# Side-chain changes in a minibinder against a DUF968 domain-containing protein

Target, a DUF968 domain-containing protein or one domain of it: MKKAEREHLSRVAALGCIVCRNLGFGETPAEIHHIRIGQGVAQRADNYSSIPLCHPHHRTGGHGVAVHAGKQTWENNFGTELELLEQVNNELGVSV

Starting binder, 80 residues: SEEEEREARRTAEWIAEQMKQAADRAVREGSAEELRKLIGGLDMQMGAVEKTDFPDDLKALFRRARERVKRRVKEALARQ

Predicted starting complex, target first:
Amino acid sequence: MKKAEREHLSRVAALGCIVCRNLGFGETPAEIHHIRIGQGVAQRADNYSSIPLCHPHHRTGGHGVAVHAGKQTWENNFGTELELLEQVNNELGVSV
Amino acid sequence: SEEEEREARRTAEWIAEQMKQAADRAVREGSAEELRKLIGGLDMQMGAVEKTDFPDDLKALFRRARERVKRRVKEALARQ
């Protein structure tokens, strides 16, 4: 992994879980969730398409609470991956 | 499985603790806007939890934690 990507992921994680922040819970410890962007064979997950999620909203919170346990329901509850990615990029000053 | 139940319980306890810590900060330091946002966030999170396949006793743990926290936040908002 390149140094710039490692630094970006560190800045992303330092924001805390973006879902918790939007709910008003403040900063909670976050993991990196890689979003897949593109279609067909061009679909990719890269470090610049990452959002910070706490472990419950990432993996363990159950259907509709954890993104990995039901992405569509999770997006209905908390916002789409792309909307949240845009929020993260805006806060970090990152242009697409 | 027993492993899945233990993980769900740890998750439930972690979330409940995070809600309590958020309320402690908001009551101590929050503006009226931040307190209202937290009330909405507690309701939204609980709505999502109710739709999970978590066992009913874990959902009840979430409900009780949320109600205690929400009451504290509403009382603080009323004093503003």
């Amino acid at each position: 992994m390149k140094k710039a990507e490692r630094e970006h992921l560190s800045r992303v994680a330092a924001l805390g879980c973006i879902v918790c922040r939007n709910l008003g819970f403040g900063e909670t410890p976050a993991e990196i969730h890689h979003i897949r962007i593109g279609q067909g064979v061009a679909q990719r997950a890269d470090n610049y398409s990452s959002i910070p999620l706490c472990h419950p909203h990432h993996r363990t919170g159950g259907h509709g609470v954890a993104v990995h346990a039901g992405k569509q329901t999770w997006e209905n509850n908390f916002g789409t991956e792309l909307e949240l990615l845009e929020q993260v990029n805006n806060e970090l000053g990152v242009s697409v | 499985s027993e492993e899945e139940e233990r993980e769900a319980r740890r998750t439930a306890e972690w979330i409940a603790e995070q809600m309590k810590q958020a309320a402690d900060r908001a009551v101590r330091e929050g503006s009226a806007e931040e307190l209202r946002k937290l009330i909405g966030g507690l309701d939204m999170q609980m709505g999502a939890v109710e739709k999970t396949d978590f066992p009913d006793d874990l959902k009840a743990l979430f409900r009780r934690a949320r109600e205690r926290v929400k009451r504290r936040v509403k009382e603080a908002l009323a004093r503003q």

The site combined a hydrophobic patch at target Leu23 and Phe25 with a helical stretch around Pro56 and Thr60 and the glycine-rich segment after it. Binder helices 1 and 2 and the loop following helix 2 covered this surface.

All structures and outcomes here were predicted, not measured. Each variant was built on the best design so far, called the baseline, and compared with it.

## 1. Lys37Gly and Val49Gly

In binder helix 2, Lys37 hydrogen-bonded to the backbone of target Arg21 and lay against Asn22 and Gly24, while Val49 grazed target Val65. Predicted binding of the double variant was far weaker than the baseline's. No reliable bound arrangement emerged. Glycine removes side-chain contacts and can destabilize a helix, but neither substitution was tested alone.

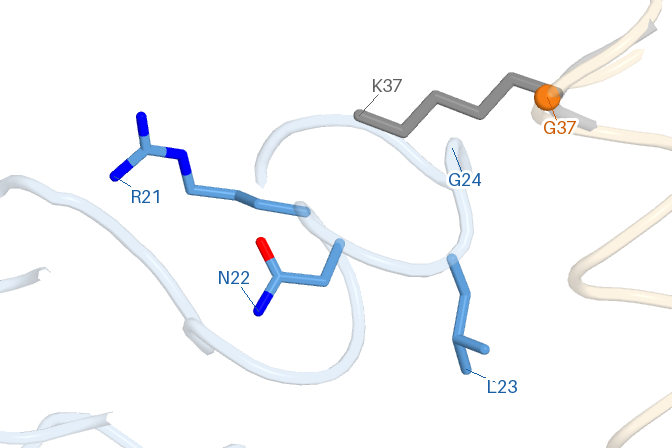
Lys37Gly overlaid on the earlier pose, with the old side chain gray, the new residue orange, and target Arg21, Asn22, Leu23 and Gly24 blue. Here and below, any dashes link polar atoms that lie close in one sampled model; only those that persist from model to model count as bonds in the text.

## 2. Gly41Ile

Binder Gly41, in helix 2, lightly brushed target Leu23 and Phe25. With isoleucine there, the modelled hold on the target was far looser. The binder could not be placed with confidence, possibly because a branched side chain needed more room than this close approach allowed.

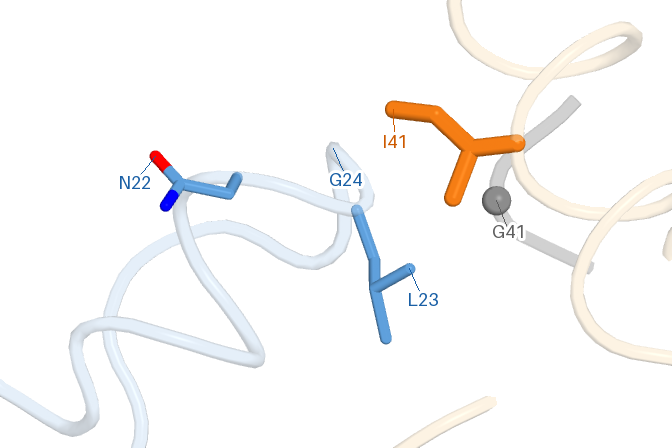
Gly41Ile overlaid on the earlier pose, beside target Asn22, Leu23 and Gly24.

## 3. Glu7Thr

Glu7, in binder helix 1, rested against target Thr60. Computationally, the binder carrying Glu7Thr bound less favorably than the baseline. Thr7 still met Thr60, so the contacts did not explain the loss. Threonine's lower helix propensity may have contributed.

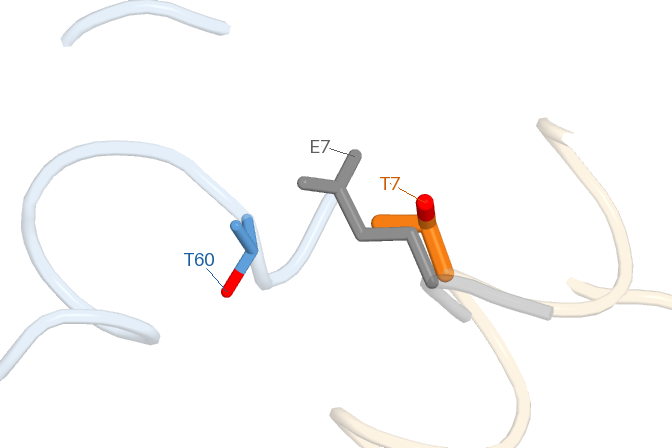
Glu7Thr beside target Thr60.

## 4. Glu67Asp

Glu67, in binder helix 3, had no lasting contact with the target. In predicted binding, Glu67Asp was an improvement, and it became the baseline. Aspartate kept the negative charge on a shorter side chain and likewise made no steady contact, leaving the gain unexplained.

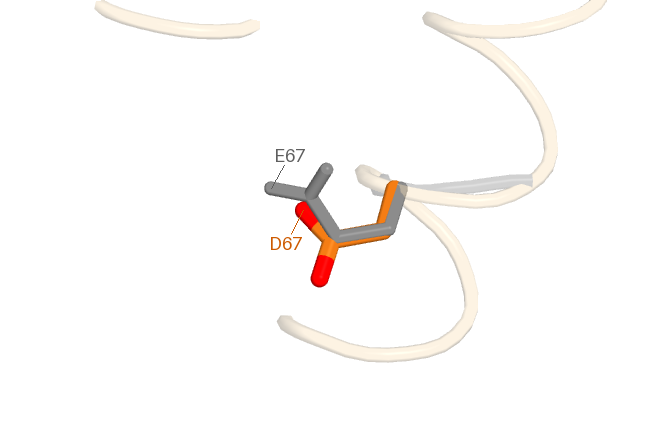
Glu67Asp, with no target residue near enough to show.

## 5. Gly41Leu

Leucine replaced binder Gly41, at the edge of target Leu23 and Phe25. This variant's computed binding was much weaker than the baseline's, and no dependable complex was found. Leucine suits helices well, which pointed to bulk as the likelier problem.

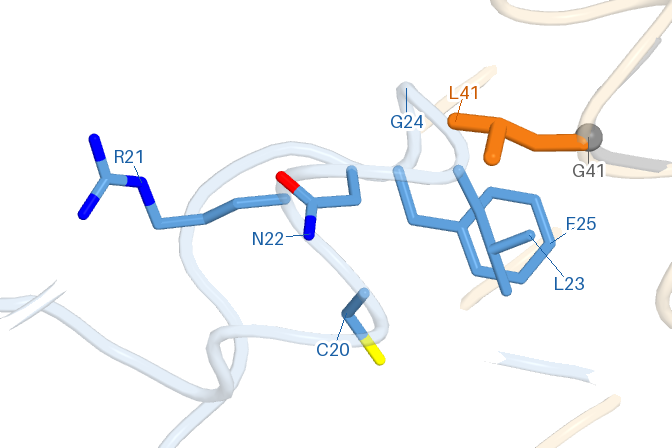
Gly41Leu overlaid on the earlier pose, with target Cys20 through Phe25.

## 6. Glu7Gln and Phe54Leu

Binder Glu7 touched target Thr60, and the binder's loop residue Phe54 lay over target Gly61 and Gly62. Together, the substitutions left the predicted hold far looser, and the binder's placement was uncertain. A flat ring may cover exposed glycine backbone better than leucine does, although the charge lost at position 7 could also have mattered.

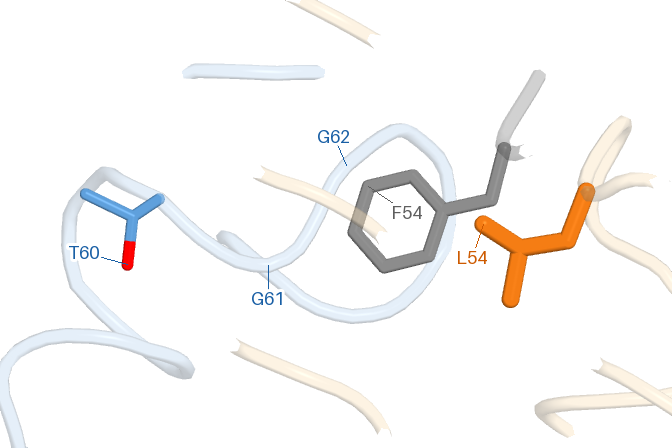
Phe54Leu beside target Thr60, Gly61 and Gly62.

## 7. Lys37Thr and Phe54Gln

Binder Lys37 reached target Arg21, Asn22 and Gly24, while Phe54 covered target Gly61 and Gly62. The binder carrying both substitutions was computed to bind far less favorably than the baseline. It had no well-defined position on the target. A short, branched side chain at 37 and a polar one at 54 may have weakened two separate contact patches, but their shares could not be separated.

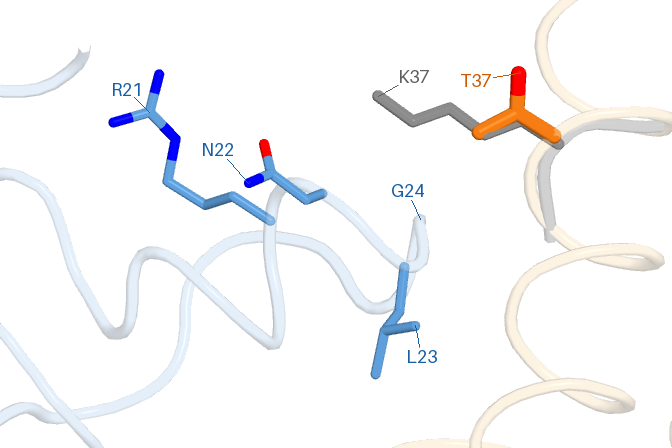
Lys37Thr beside target Arg21, Asn22, Leu23 and Gly24.

## 8. Trp14Met and Val69Ala

Trp14, in binder helix 1, spanned target Thr28, Cys54 and Pro56, whereas Val69 in helix 3 had no regular target partner. For predicted binding, the pair was a step forward, and both substitutions entered the baseline.

Met14 kept only the Pro56 contact, Ala69 gained none, and binder Phe54 lost its contact with target Gly62. The better design thus touched less of the target. Flexible methionine may have fitted Pro56 more easily, or alanine may have favored helix 3, but neither could be credited alone.

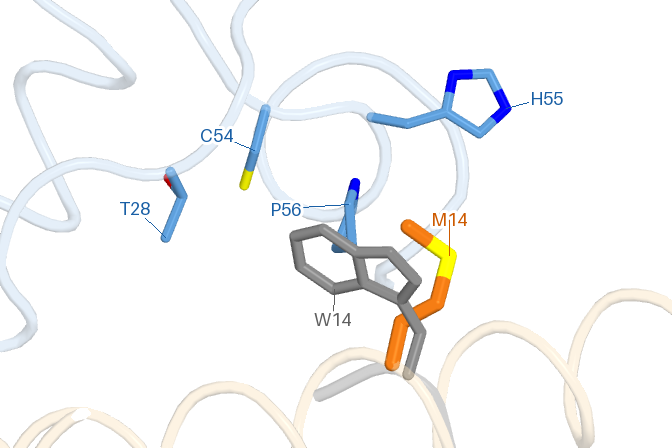
Trp14Met beside target Thr28, Cys54, His55 and Pro56.

## 9. Glu33Ala

Glu33, early in binder helix 2, made no persistent target contact. Predicted binding of the alanine variant was on par with that of the baseline, which was retained. Ala33 did not engage the target either, suggesting that this charge mattered little.

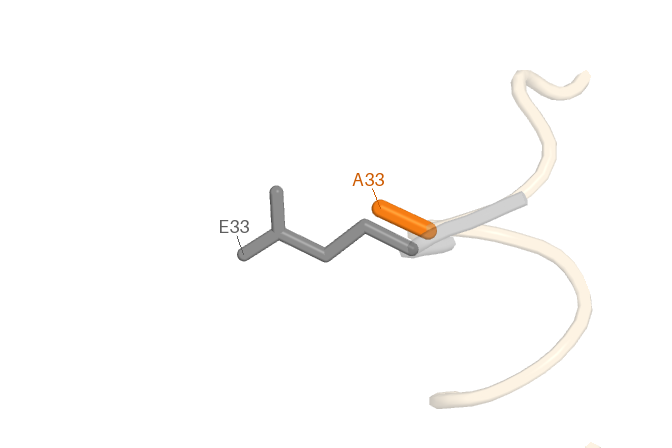
Glu33Ala, with no target residue close enough to appear.

## 10. Gly41Asn

Polar asparagine replaced binder Gly41, which skimmed target Leu23 and Phe25. The effect on the modelled hold was a large loosening. Asn41 pressed against Leu23 and hydrogen-bonded to its backbone, but binder Lys37 lost its packing against target Asn22 and Gly24. The added side chain probably disturbed the close fit nearby, at a cost the new hydrogen bond could not repay.

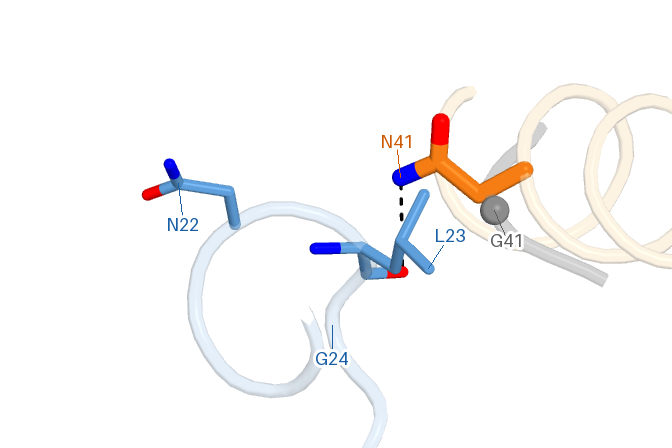
Gly41Asn beside target Asn22, Leu23 and Gly24.

## 11. Gly41Phe

Here an aromatic ring went in at binder Gly41, next to target Leu23 and Phe25. Computationally, this binder bound much less favorably than the baseline and settled into no convincing complex. Although the neighbors were hydrophobic, there was apparently no space for the ring.

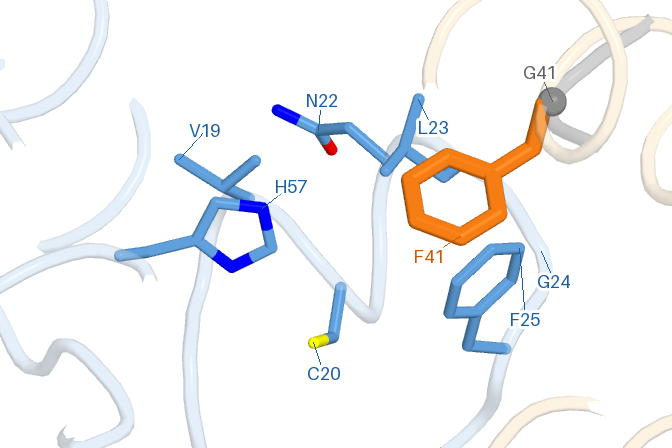
Gly41Phe overlaid on the earlier pose, among target residues including Leu23, Phe25 and His57.

## 12. Phe54Tyr

In this baseline, binder Phe54 lay against target Gly61. Adding a hydroxyl to its ring was a step backward in predicted binding. Tyr54 kept that contact and formed hydrogen bonds to the backbone of target Thr60 and Gly61. These may not have offset the cost of stripping water from the hydroxyl.

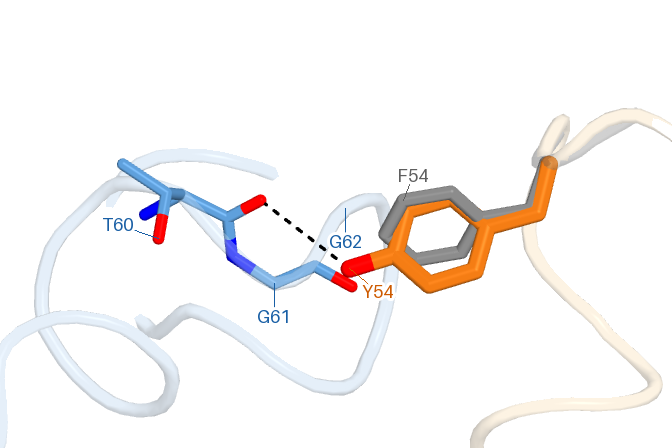
Phe54Tyr beside target Thr60, Gly61 and Gly62.

## 13. Leu42Tyr

Leu42, in binder helix 2, was among the nonpolar residues surrounding target Phe25. The tyrosine variant's expected binding was far weaker than the baseline's. No trustworthy placement emerged, perhaps because the larger, more polar ring crowded this cluster.

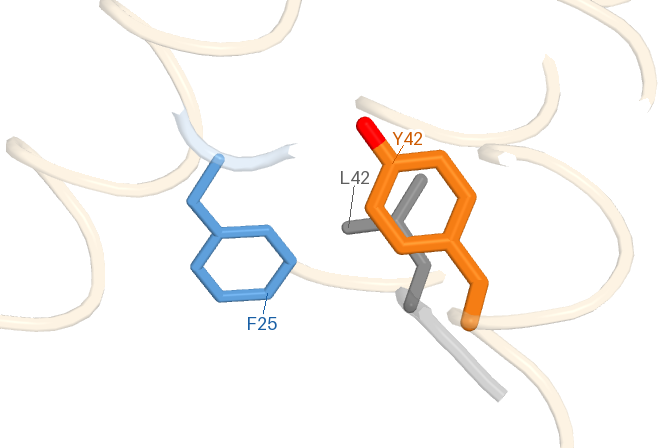
Leu42Tyr overlaid on the earlier pose, beside target Phe25.

## 14. Phe62Val

Phe62, in binder helix 3, had no sustained contact with the target. Valine made the predicted hold tighter and was carried into the baseline. Val62 also lacked a target partner, so the contacts offered no explanation. A smaller side chain might have adjusted how the binder's own helices packed.

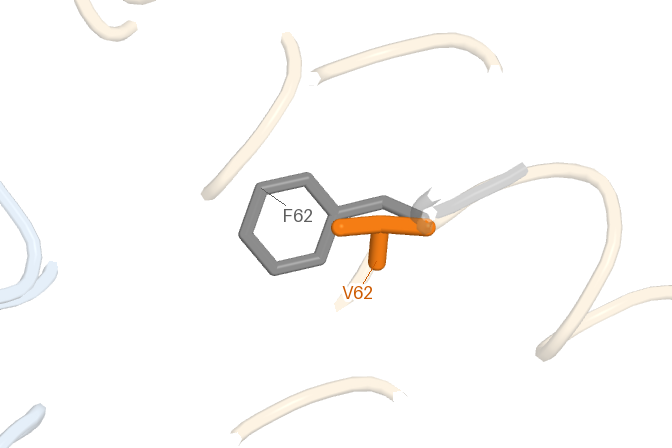
Phe62Val, with no target residue near enough to show.

## 15. Arg25His

Arg25, in binder helix 1, had initially hydrogen-bonded to the backbone of target Phe25, but by now only grazed Gly26. The histidine variant was computed to bind comparably to the baseline and was not kept. His25 made no stable target contact, and binder Ala48 lost touch with target Phe78. Neither contact seemed essential in this setting.

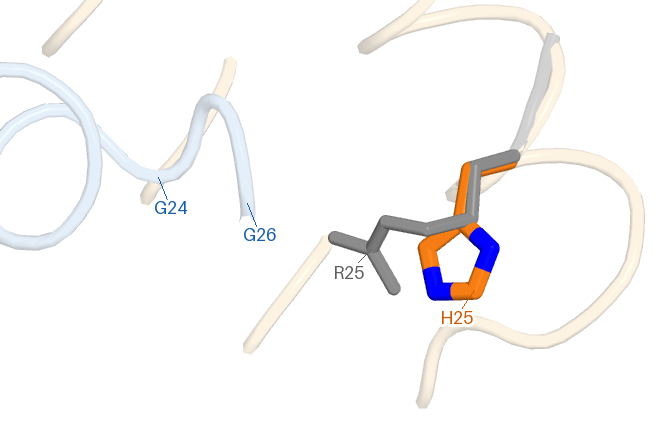
Arg25His near target Gly24 and Gly26.

## 16. Lys37Tyr

Binder Lys37 now rested against target Asn22 and Gly24, without its earlier hydrogen bond to Arg21. In predicted binding, Lys37Tyr was neither a clear gain nor a clear loss, and the baseline stood. Tyr37 lay along target Asn22, Leu23 and Gly24 and hydrogen-bonded to the Asn22 backbone. Its ring plausibly stood in for lysine's long hydrocarbon stem.

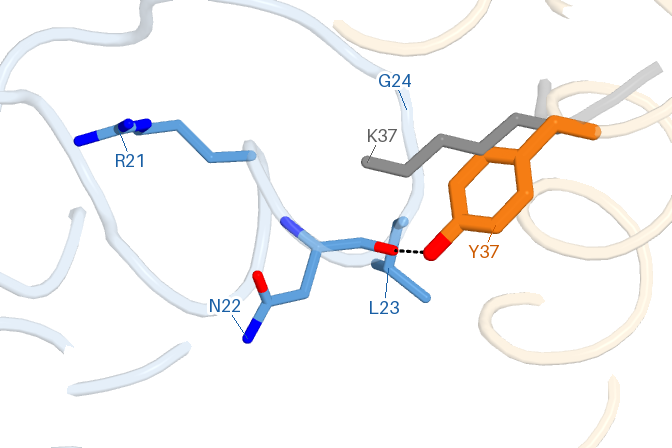
Lys37Tyr beside target Arg21, Asn22, Leu23 and Gly24.

## The best design

The best design carried Trp14Met, Phe62Val, Glu67Asp and Val69Ala. It was predicted to bind far better than the starting design, through a confidently modelled interface.

Final sequence: SEEEEREARRTAEMIAEQMKQAADRAVREGSAEELRKLIGGLDMQMGAVEKTDFPDDLKALVRRARDRAKRRVKEALARQ

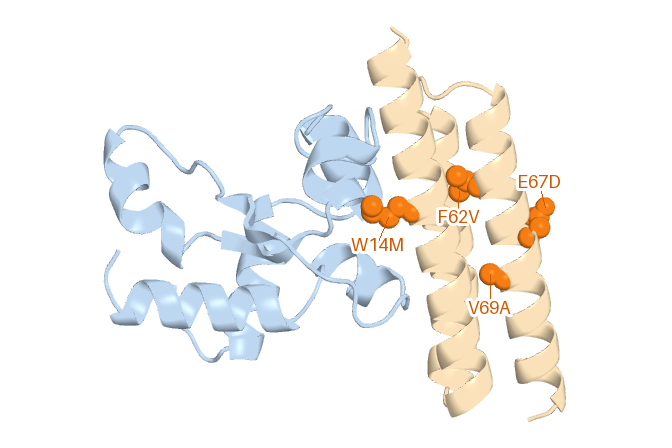
The final complex, with the target pale blue, the binder pale orange and the side chains changed from the start as orange spheres.

## What this target wants from a binder

The predictions favored a nonpolar cradle for target Phe25, built from binder Met19, Ala22, Leu38 and Leu42. Binder Met44 and Gln45 covered target Leu23, and Gln45 also hydrogen-bonded to target His57. Binder Thr11, Met14 and Ile15 gathered around target Pro56, with Thr11 hydrogen-bonding to target Thr60. Of these positions only 14 and 42 were varied, so the other roles rested on modelled contacts alone.

The clearest preference was for glycine at binder position 41, where isoleucine, leucine, asparagine and phenylalanine all fared far worse. The predictions also favored leucine over tyrosine at 42, phenylalanine at 54 against the target's glycines, and glutamate over threonine at 7. Position 37 accepted either lysine or tyrosine, both long enough to reach target Asn22 and Gly24.

They argued against adding bulk where helix 2 met target Leu23 and Phe25, and against assuming that an extra hydrogen bond helps. Every improving variant included a smaller side chain in helix 3, so positions outside the interface also deserved attention.